Client: The target is dihydrofolate reductase from Treponema sp.: MNHLNAIFARGLNGEFSLSDGSLPWKNVPELSEDAKNDMTHFKNVTMGGIVIMGFNTYRTFKKPLPERINVVIDRNCGGEIAVDEKQFNFFKSLESALNYFADEKFSGQKMFLIGGAKLFEYSFSNNLVDGKIYGTVFNARFPDATAFMPGLPEGWKIIARQKNGEHSEIITYEK

The starting minibinder is: MKLKLKNRVIIGDKTYLIFITEDGKTYFTFVGDIVYVYELDEDDDDNPYYGNIKLTKVNDLNQ

Modelled complex:
């Protein structure tokens, strides 16, 4: 069974993005090592997999993440064509993407919900995440943030904590 | 010189005010009366996610 995982980063109060969509810890000199380590962690966890994002997150990308199937949820899309790693692949809903990737030919690839905050909220509220949750927590507050990670659903337990940098840790959850 | 407030960041009991020049290349970080100056050192980087942005401390403008 190909489970849906989630991977995200946040500040202490759940801060996810500034009003322009940028990450609150990006280009912050005091957090630069932490941010670099988080990017390495994200790559290591998601490499070779399927990454699923909302349209507003897609708009912040210059190009698809290499060596991963990049999926964008966009209600206004014309529907999927043959999926490949060299382009963004559009689906009308998270459910339609999950149904498509349930095919046996994708059984060797892990699926990761990577943002944004509304797609995390939708998926958590509907219990669609059933694999692992990887949360990087920056030990910082960002008063200018305008989007916030939702709380986790009931029943998720911490199974690992690891230092990410001087001002951050990675917390892994499992149901 | 025109500076745009980019972000406020609180780490422990310290508040960092992050300003950026209009050209987007120089960061001024204020921590109380202490000022640090960084320049954006853009590498050629094939990682499209988040981008790799290196900040090099250029000066330490302390009062």
């Amino acid at each position: 069974m190909n489970h849906l995982n989630a991977i995200f980063a946040r500040g202490l109060n759940g801060e996810f993005s500034l009003s322009d969509g940028s990450l609150p810890w990006k280009n912050v000199p005091e957090l630069s090592e932490d941010a670099k380590n988080d990017m390495t962690h994200f790559k290591n966890v998601t490499m070779g997999g399927i990454v699923i994002m909302g349209f507003n997150t897609y708009r912040t990308f210059k190009k698809p993440l290499p060596e991963r199937i990049n999926v964008v949820i966009d209600r206004n899309c014309g529907g999927e064509i043959a999926v490949d790693e060299k382009q963004f692949n559009f689906f009308k809903s998270l459910e339609s993407a999950l149904n498509y990737f349930a095919d046996e030919k994708f059984s060797g690839q892990k699926m990761f919900l990577i943002g944004g905050a509304k797609l995390f909220e939708y998926s958590f509220s509907n219990n669609l995440v059933d694999g692992k949750i990887y949360g990087t927590v920056f030990n910082a507050r960002f008063p200018d943030a305008t989007a916030f990670m939702p709380g986790l659903p009931e029943g998720w337990k911490i199974i690992a904590r690891q230092k990410n940098g001087e001002h951050s840790e990675i917390i892994t959850y499992e149901k | 010189m025109k500076l745009k407030l980019k972000n406020r960041v609180i780490i422990g009991d310290k508040t960092y005010l992050i300003f950026i020049t209009e050209d987007g290349k120089t960061y001024f970080t204020f921590v109380g009366d202490i000022v640090y100056v960084y320049e954006l050192d853009e590498d050629d980087d094939d990682n499209p996610y988040y981008g790799n942005i290196k900040l090099t401390k250029v000066n330490d403008l302390n009062q």

Consultant: All the structures and changes in binding discussed here are predictions, not measurements.

Client: The first candidate combines Asn7→Met, Asp46→Ala and Tyr49→Glu in the binder. On the target, Asn7 touches Leu18 and hydrogen-bonds to the Pro24 backbone, Asp46 grazes Lys63 and Pro66, and Tyr49 rests against Phe61.

Consultant: It ranks about level, so the starting design stays. Met7 touches target Leu18, Pro24 and Phe142, Glu49 meets Phe42, and Ala46 has no lasting partner. The added nonpolar contact may offset losing the hydrogen bond and binder Lys6's salt bridge to target Asp20.

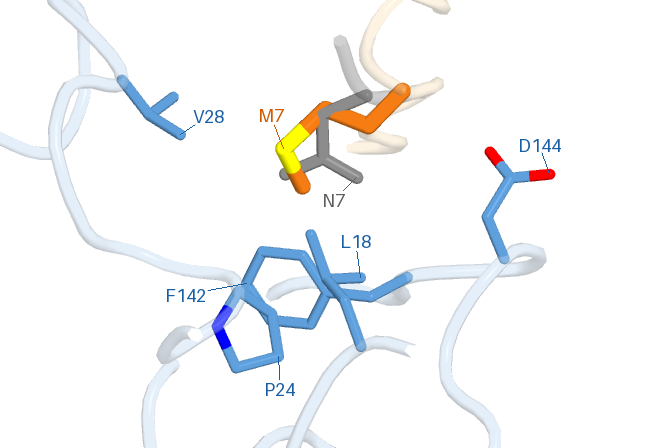
Asn7→Met near target Leu18, Pro24 and Phe142, with the old side chain gray, the new one orange and target residues blue. The close-ups each come from a single predicted structure, whose polar contacts are dashed; the text counts only contacts that most of the models share.

Client: What about Tyr27→Ile in strand 3? The tyrosine lies against target Asn27 and hydrogen-bonds to it.

Consultant: This is predicted to improve binding and becomes the best design so far. Ile27 still touches Asn27, without the hydrogen bond, so a compact, strand-favoring side chain may simply fit better.

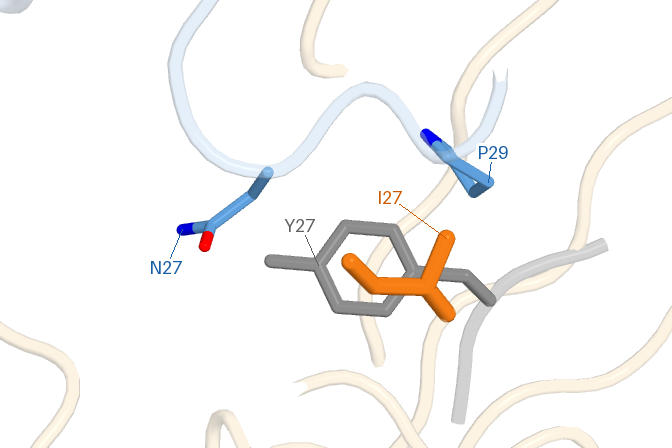
Tyr27→Ile beside target Asn27 and Pro29.

Client: On top of that come Ile11→Val, Asp33→Ser and Tyr50→Lys. Ile11, in strand 1, touches target Glu30, Leu31 and His167; neither loop residue has a steady partner in this design.

Consultant: The candidate ranks better, and all three carry forward. Val11 keeps the same neighbors and Ser33 makes no stable contact. Lys50 lies along target Thr60, Phe61 and Lys62, hydrogen-bonding to the Arg59 and Thr60 backbones. Binder Lys14 also gains a salt bridge to target Glu30. Anchoring the loop plausibly helps, though no substitution can take sole credit.

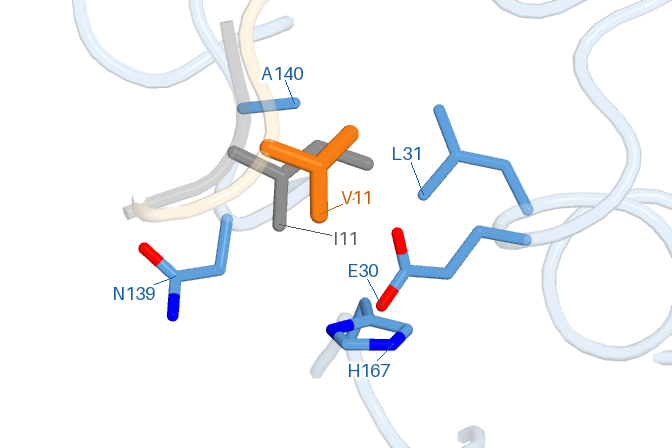
Ile11→Val among target Glu30, Leu31 and His167.

Client: How does Thr29→Val fare? This strand 3 threonine hydrogen-bonds to the backbone of target Asn27.

Consultant: It is predicted to impair binding and is dropped. Val29 touches target Pro29, while the binder's loop loses hydrogen bonds to target Lys62 and Lys63. Valine has threonine's shape without its hydroxyl, so that group probably matters.

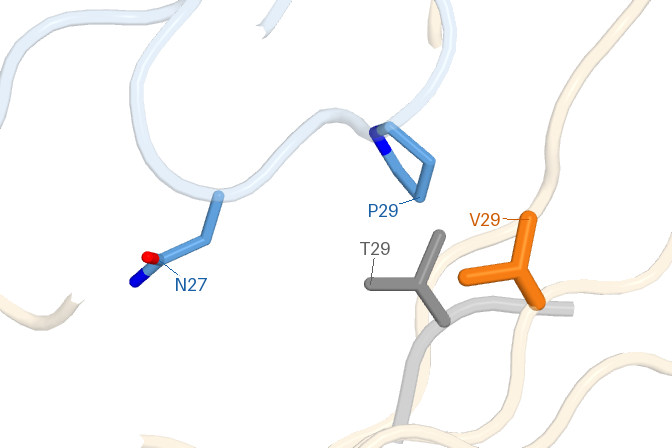
Thr29→Val beside target Asn27 and Pro29.

Client: Take Arg8→Asn, Ile18→Leu and Pro48→Glu together. Arg8 touches target Pro143 and forms a salt bridge with Asp144. Ile18 brushes target Asn27 and Val28, while Pro48 touches target Lys63 and Leu65 and bonds to the Lys62 backbone.

Consultant: The ranking hardly moves, and none is kept. Asn8 loses the salt bridge but retains a backbone hydrogen bond to Asp144. Leu18 settles against Asn27 and Val28, and Glu48 adds a backbone bond to Lys63. Gains and losses may cancel.

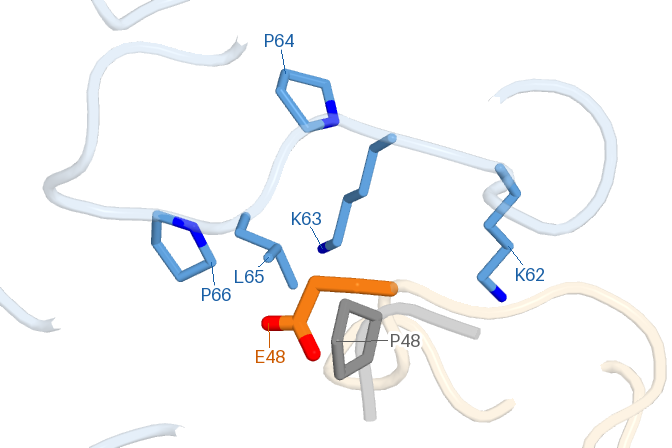
Pro48→Glu along target Lys62 through Pro66.

Client: And Ile10→Tyr, Lys14→Asn and Tyr36→Glu? Ile10 pairs backbones with target Arg141 and touches Pro143, Lys14 has its salt bridge to target Glu30, and Tyr36 leans on target Pro29.

Consultant: This candidate ranks far worse and is set aside. Tyr10 preserves the isoleucine's contacts, but Asn14 and Glu36 lose hold of the target, and binder Tyr16 comes off target Val28 and Pro29. Removing a positive charge and adding a negative one near Glu30 may hurt, although the three effects cannot be separated.

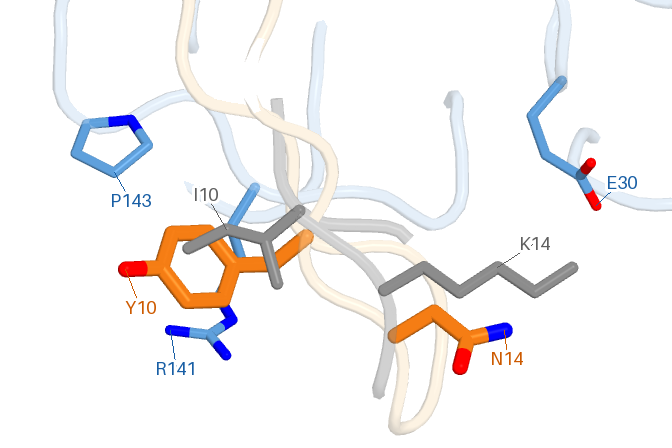
Ile10→Tyr and Lys14→Asn with target Glu30, Arg141 and Pro143.

Client: What happens with Val9→Phe? In strand 1, the valine sits against target Val28 and Phe142.

Consultant: Predicted binding is greatly impaired, so valine stays. The ring also reaches target Glu30 and Leu31, but the binder shifts and its Val11 loses those same residues. The site seems too tight for phenylalanine.

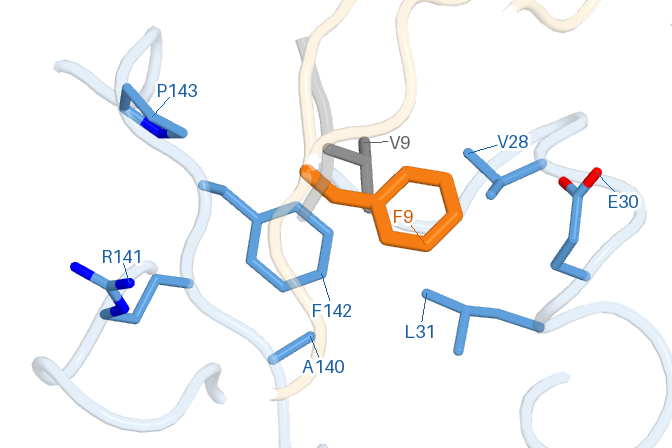
Val9→Phe among target Val28, Glu30, Leu31 and Phe142.

Client: Consider Tyr16→Leu in strand 2. The tyrosine spans target Val28, Pro29 and Glu30 and hydrogen-bonds to Glu30.

Consultant: It ranks far worse than the best design so far. Leu16 touches only Glu30, and binder Thr29 loses its hydrogen bond. Leucine probably cannot replace the broad ring and its hydroxyl.

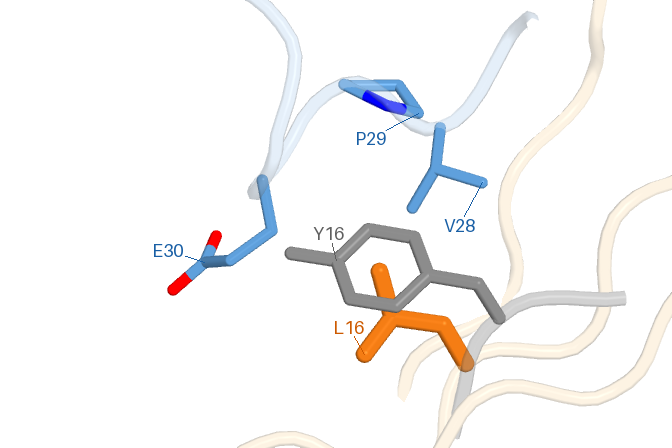
Tyr16→Leu facing target Val28, Pro29 and Glu30.

Client: Starting from that same tyrosine and its contacts, what does Tyr16→Met do?

Consultant: It too is predicted to impair binding sharply, so Tyr16 remains. Met16 reaches only target Glu30, and binder Val11 slips off Glu30 and Leu31. Whether branched or flexible, a nonpolar chain appears insufficient here.

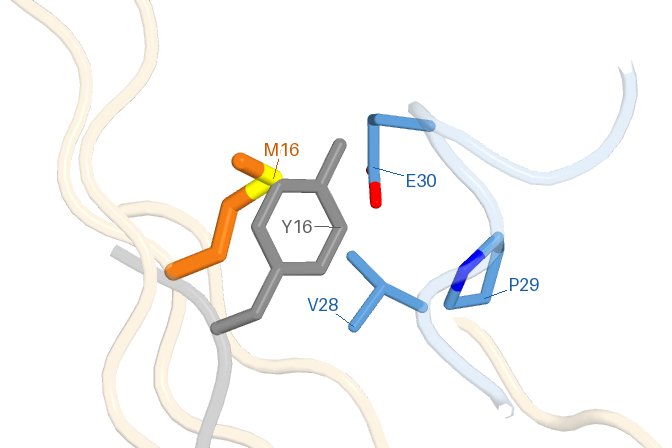
Tyr16→Met facing target Val28, Pro29 and Glu30.

Client: How about Lys50→Gln? This loop lysine lies along target Thr60 through Lys62 and bonds to the Arg59 and Thr60 backbones.

Consultant: The two rank about equally, and lysine stays. Gln50 preserves those contacts and adds a hydrogen bond to the target's Phe61 backbone. A long polar side chain seems to suffice, charged or not.

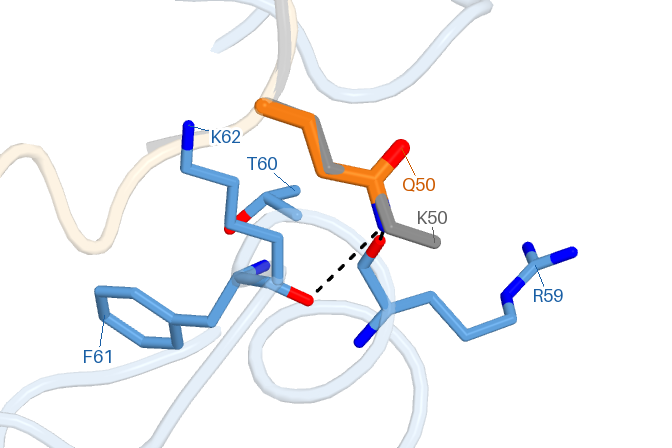
Lys50→Gln along target Arg59 through Lys62.

Client: What of Ile53→Tyr in strand 5, where the isoleucine only skims target Asn27?

Consultant: That ranks better and becomes the best design so far. Tyr53 also just skims Asn27, while elsewhere binder Tyr49 gains contact with target Leu65. The contacts offer no clear explanation.

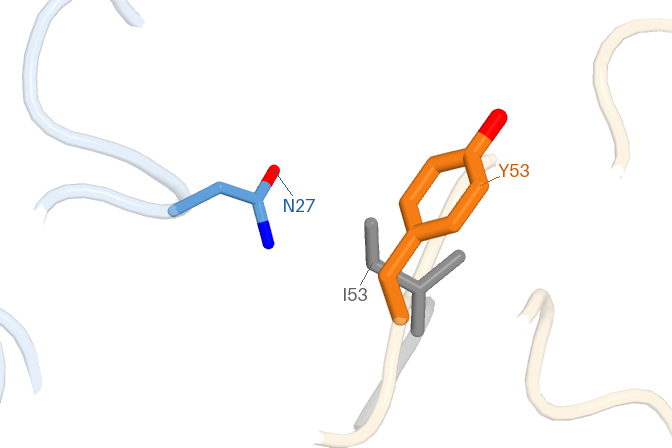
Ile53→Tyr near target Asn27.

Client: With Tyr53 in place, what follows from Asp46→Asn? The loop aspartate only grazes target Lys63.

Consultant: Predicted binding is essentially unchanged, so Asp46 stays. Asn46 is just as peripheral, which may be why the charge matters little.

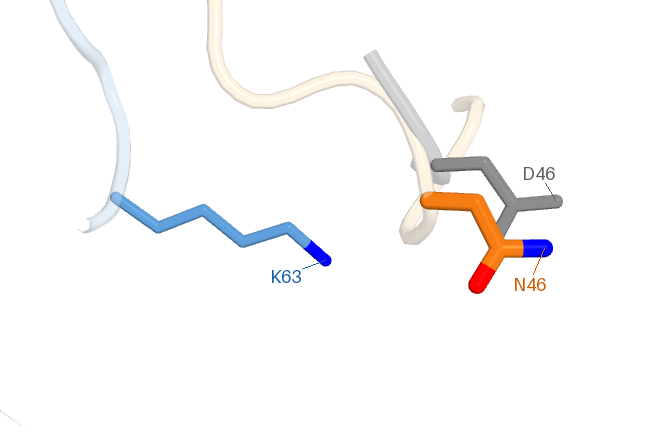
Asp46→Asn near target Lys63.

Client: Next door is Asn47→Tyr. The asparagine makes a backbone hydrogen bond with target Lys62.

Consultant: It ranks about the same and is not adopted. Tyr47 bonds to target Asn27 instead, and binder Asp46 gains a salt bridge to target Lys26, but several loop bonds to Lys62 and Lys63 disappear. The loop appears to trade one attachment for a comparable one.

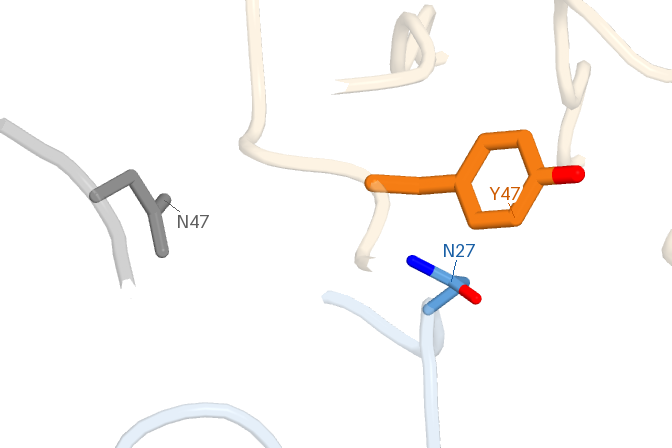
Asn47→Tyr near target Asn27, with the old binder overlaid on the new pose.

Client: Val11→Ile restores the starting residue, where valine touches target Glu30, Leu31 and His167. How does it compare?

Consultant: It is roughly a tie, and Val11 stays. Isoleucine meets the same three residues. Either seems to fit, suggesting that the earlier joint gain owes more to Lys50 or Ser33.

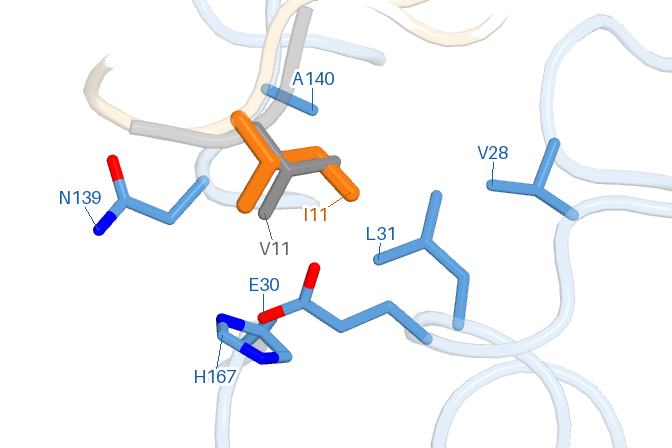
Val11→Ile among target Glu30, Leu31 and His167.

Client: And Ile10→Val? This strand 1 isoleucine touches target Arg141 and Pro143 and pairs with the Arg141 backbone.

Consultant: No real change in binding is predicted, so Ile10 remains. Val10 loses Pro143 but keeps Arg141 and the backbone bond, which may matter more than side-chain length.

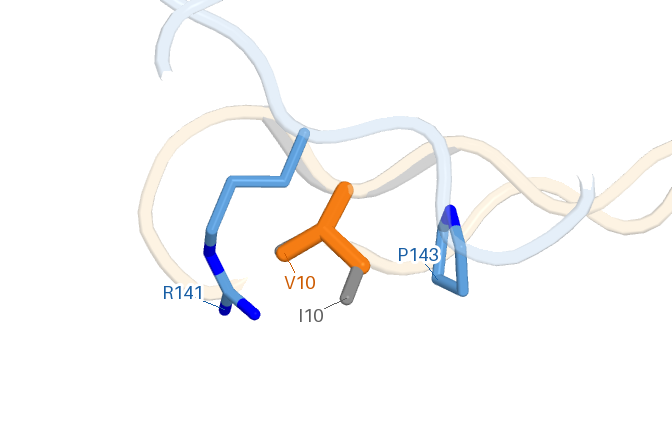
Ile10→Val beside target Arg141 and Pro143.

Client: What does Tyr49→Leu do? The loop tyrosine rests on target Met39, Phe61 and Leu65.

Consultant: The ranking holds steady, and Tyr49 is retained. Leu49 touches only Phe61, but binder Pro48 now meets Phe61 too, perhaps compensating.

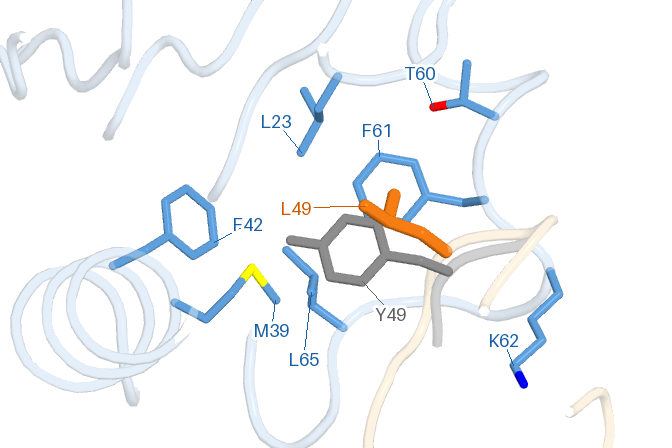
Tyr49→Leu near target Met39, Phe61 and Leu65.

Client: Which design is best overall?

Consultant: The one carrying Tyr27→Ile, Ile11→Val, Asp33→Ser, Tyr50→Lys and Ile53→Tyr. It ranks far better than the start, with a confidently predicted interface: MKLKLKNRVIVGDKTYLIFITEDGKTIFTFVGSIVYVYELDEDDDDNPYKGNYKLTKVNDLNQ

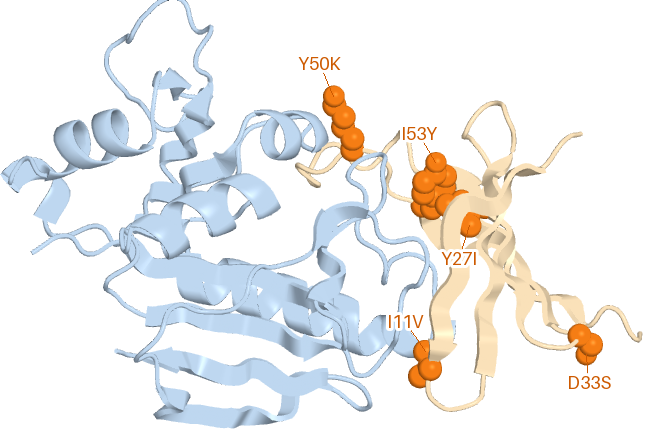
The final complex, with the target pale blue, the binder pale orange and side chains that differ from the start as orange spheres.

Client: So what does this target want from a binder?

Consultant: The predictions favor close coverage of target Asn27 through Leu31. On the binder, that means a small nonpolar Val9, the ring and hydroxyl of Tyr16, a hydrogen-bonding Thr29, isoleucine over tyrosine at 27, and valine or isoleucine at 11. Lys14 and Tyr36 probably help, though neither is varied alone.

They also favor backbone hydrogen bonds from binder positions 8 and 10 to target Asp144 and Arg141, and a long polar residue at binder position 50 along target Arg59 through Lys62. Tyrosine is preferred at 53 for unclear reasons, while loop positions 46, 47 and 49 tolerate some change. What they disfavor is bulk at 9, leucine or methionine at 16, and losing the hydroxyl at 29.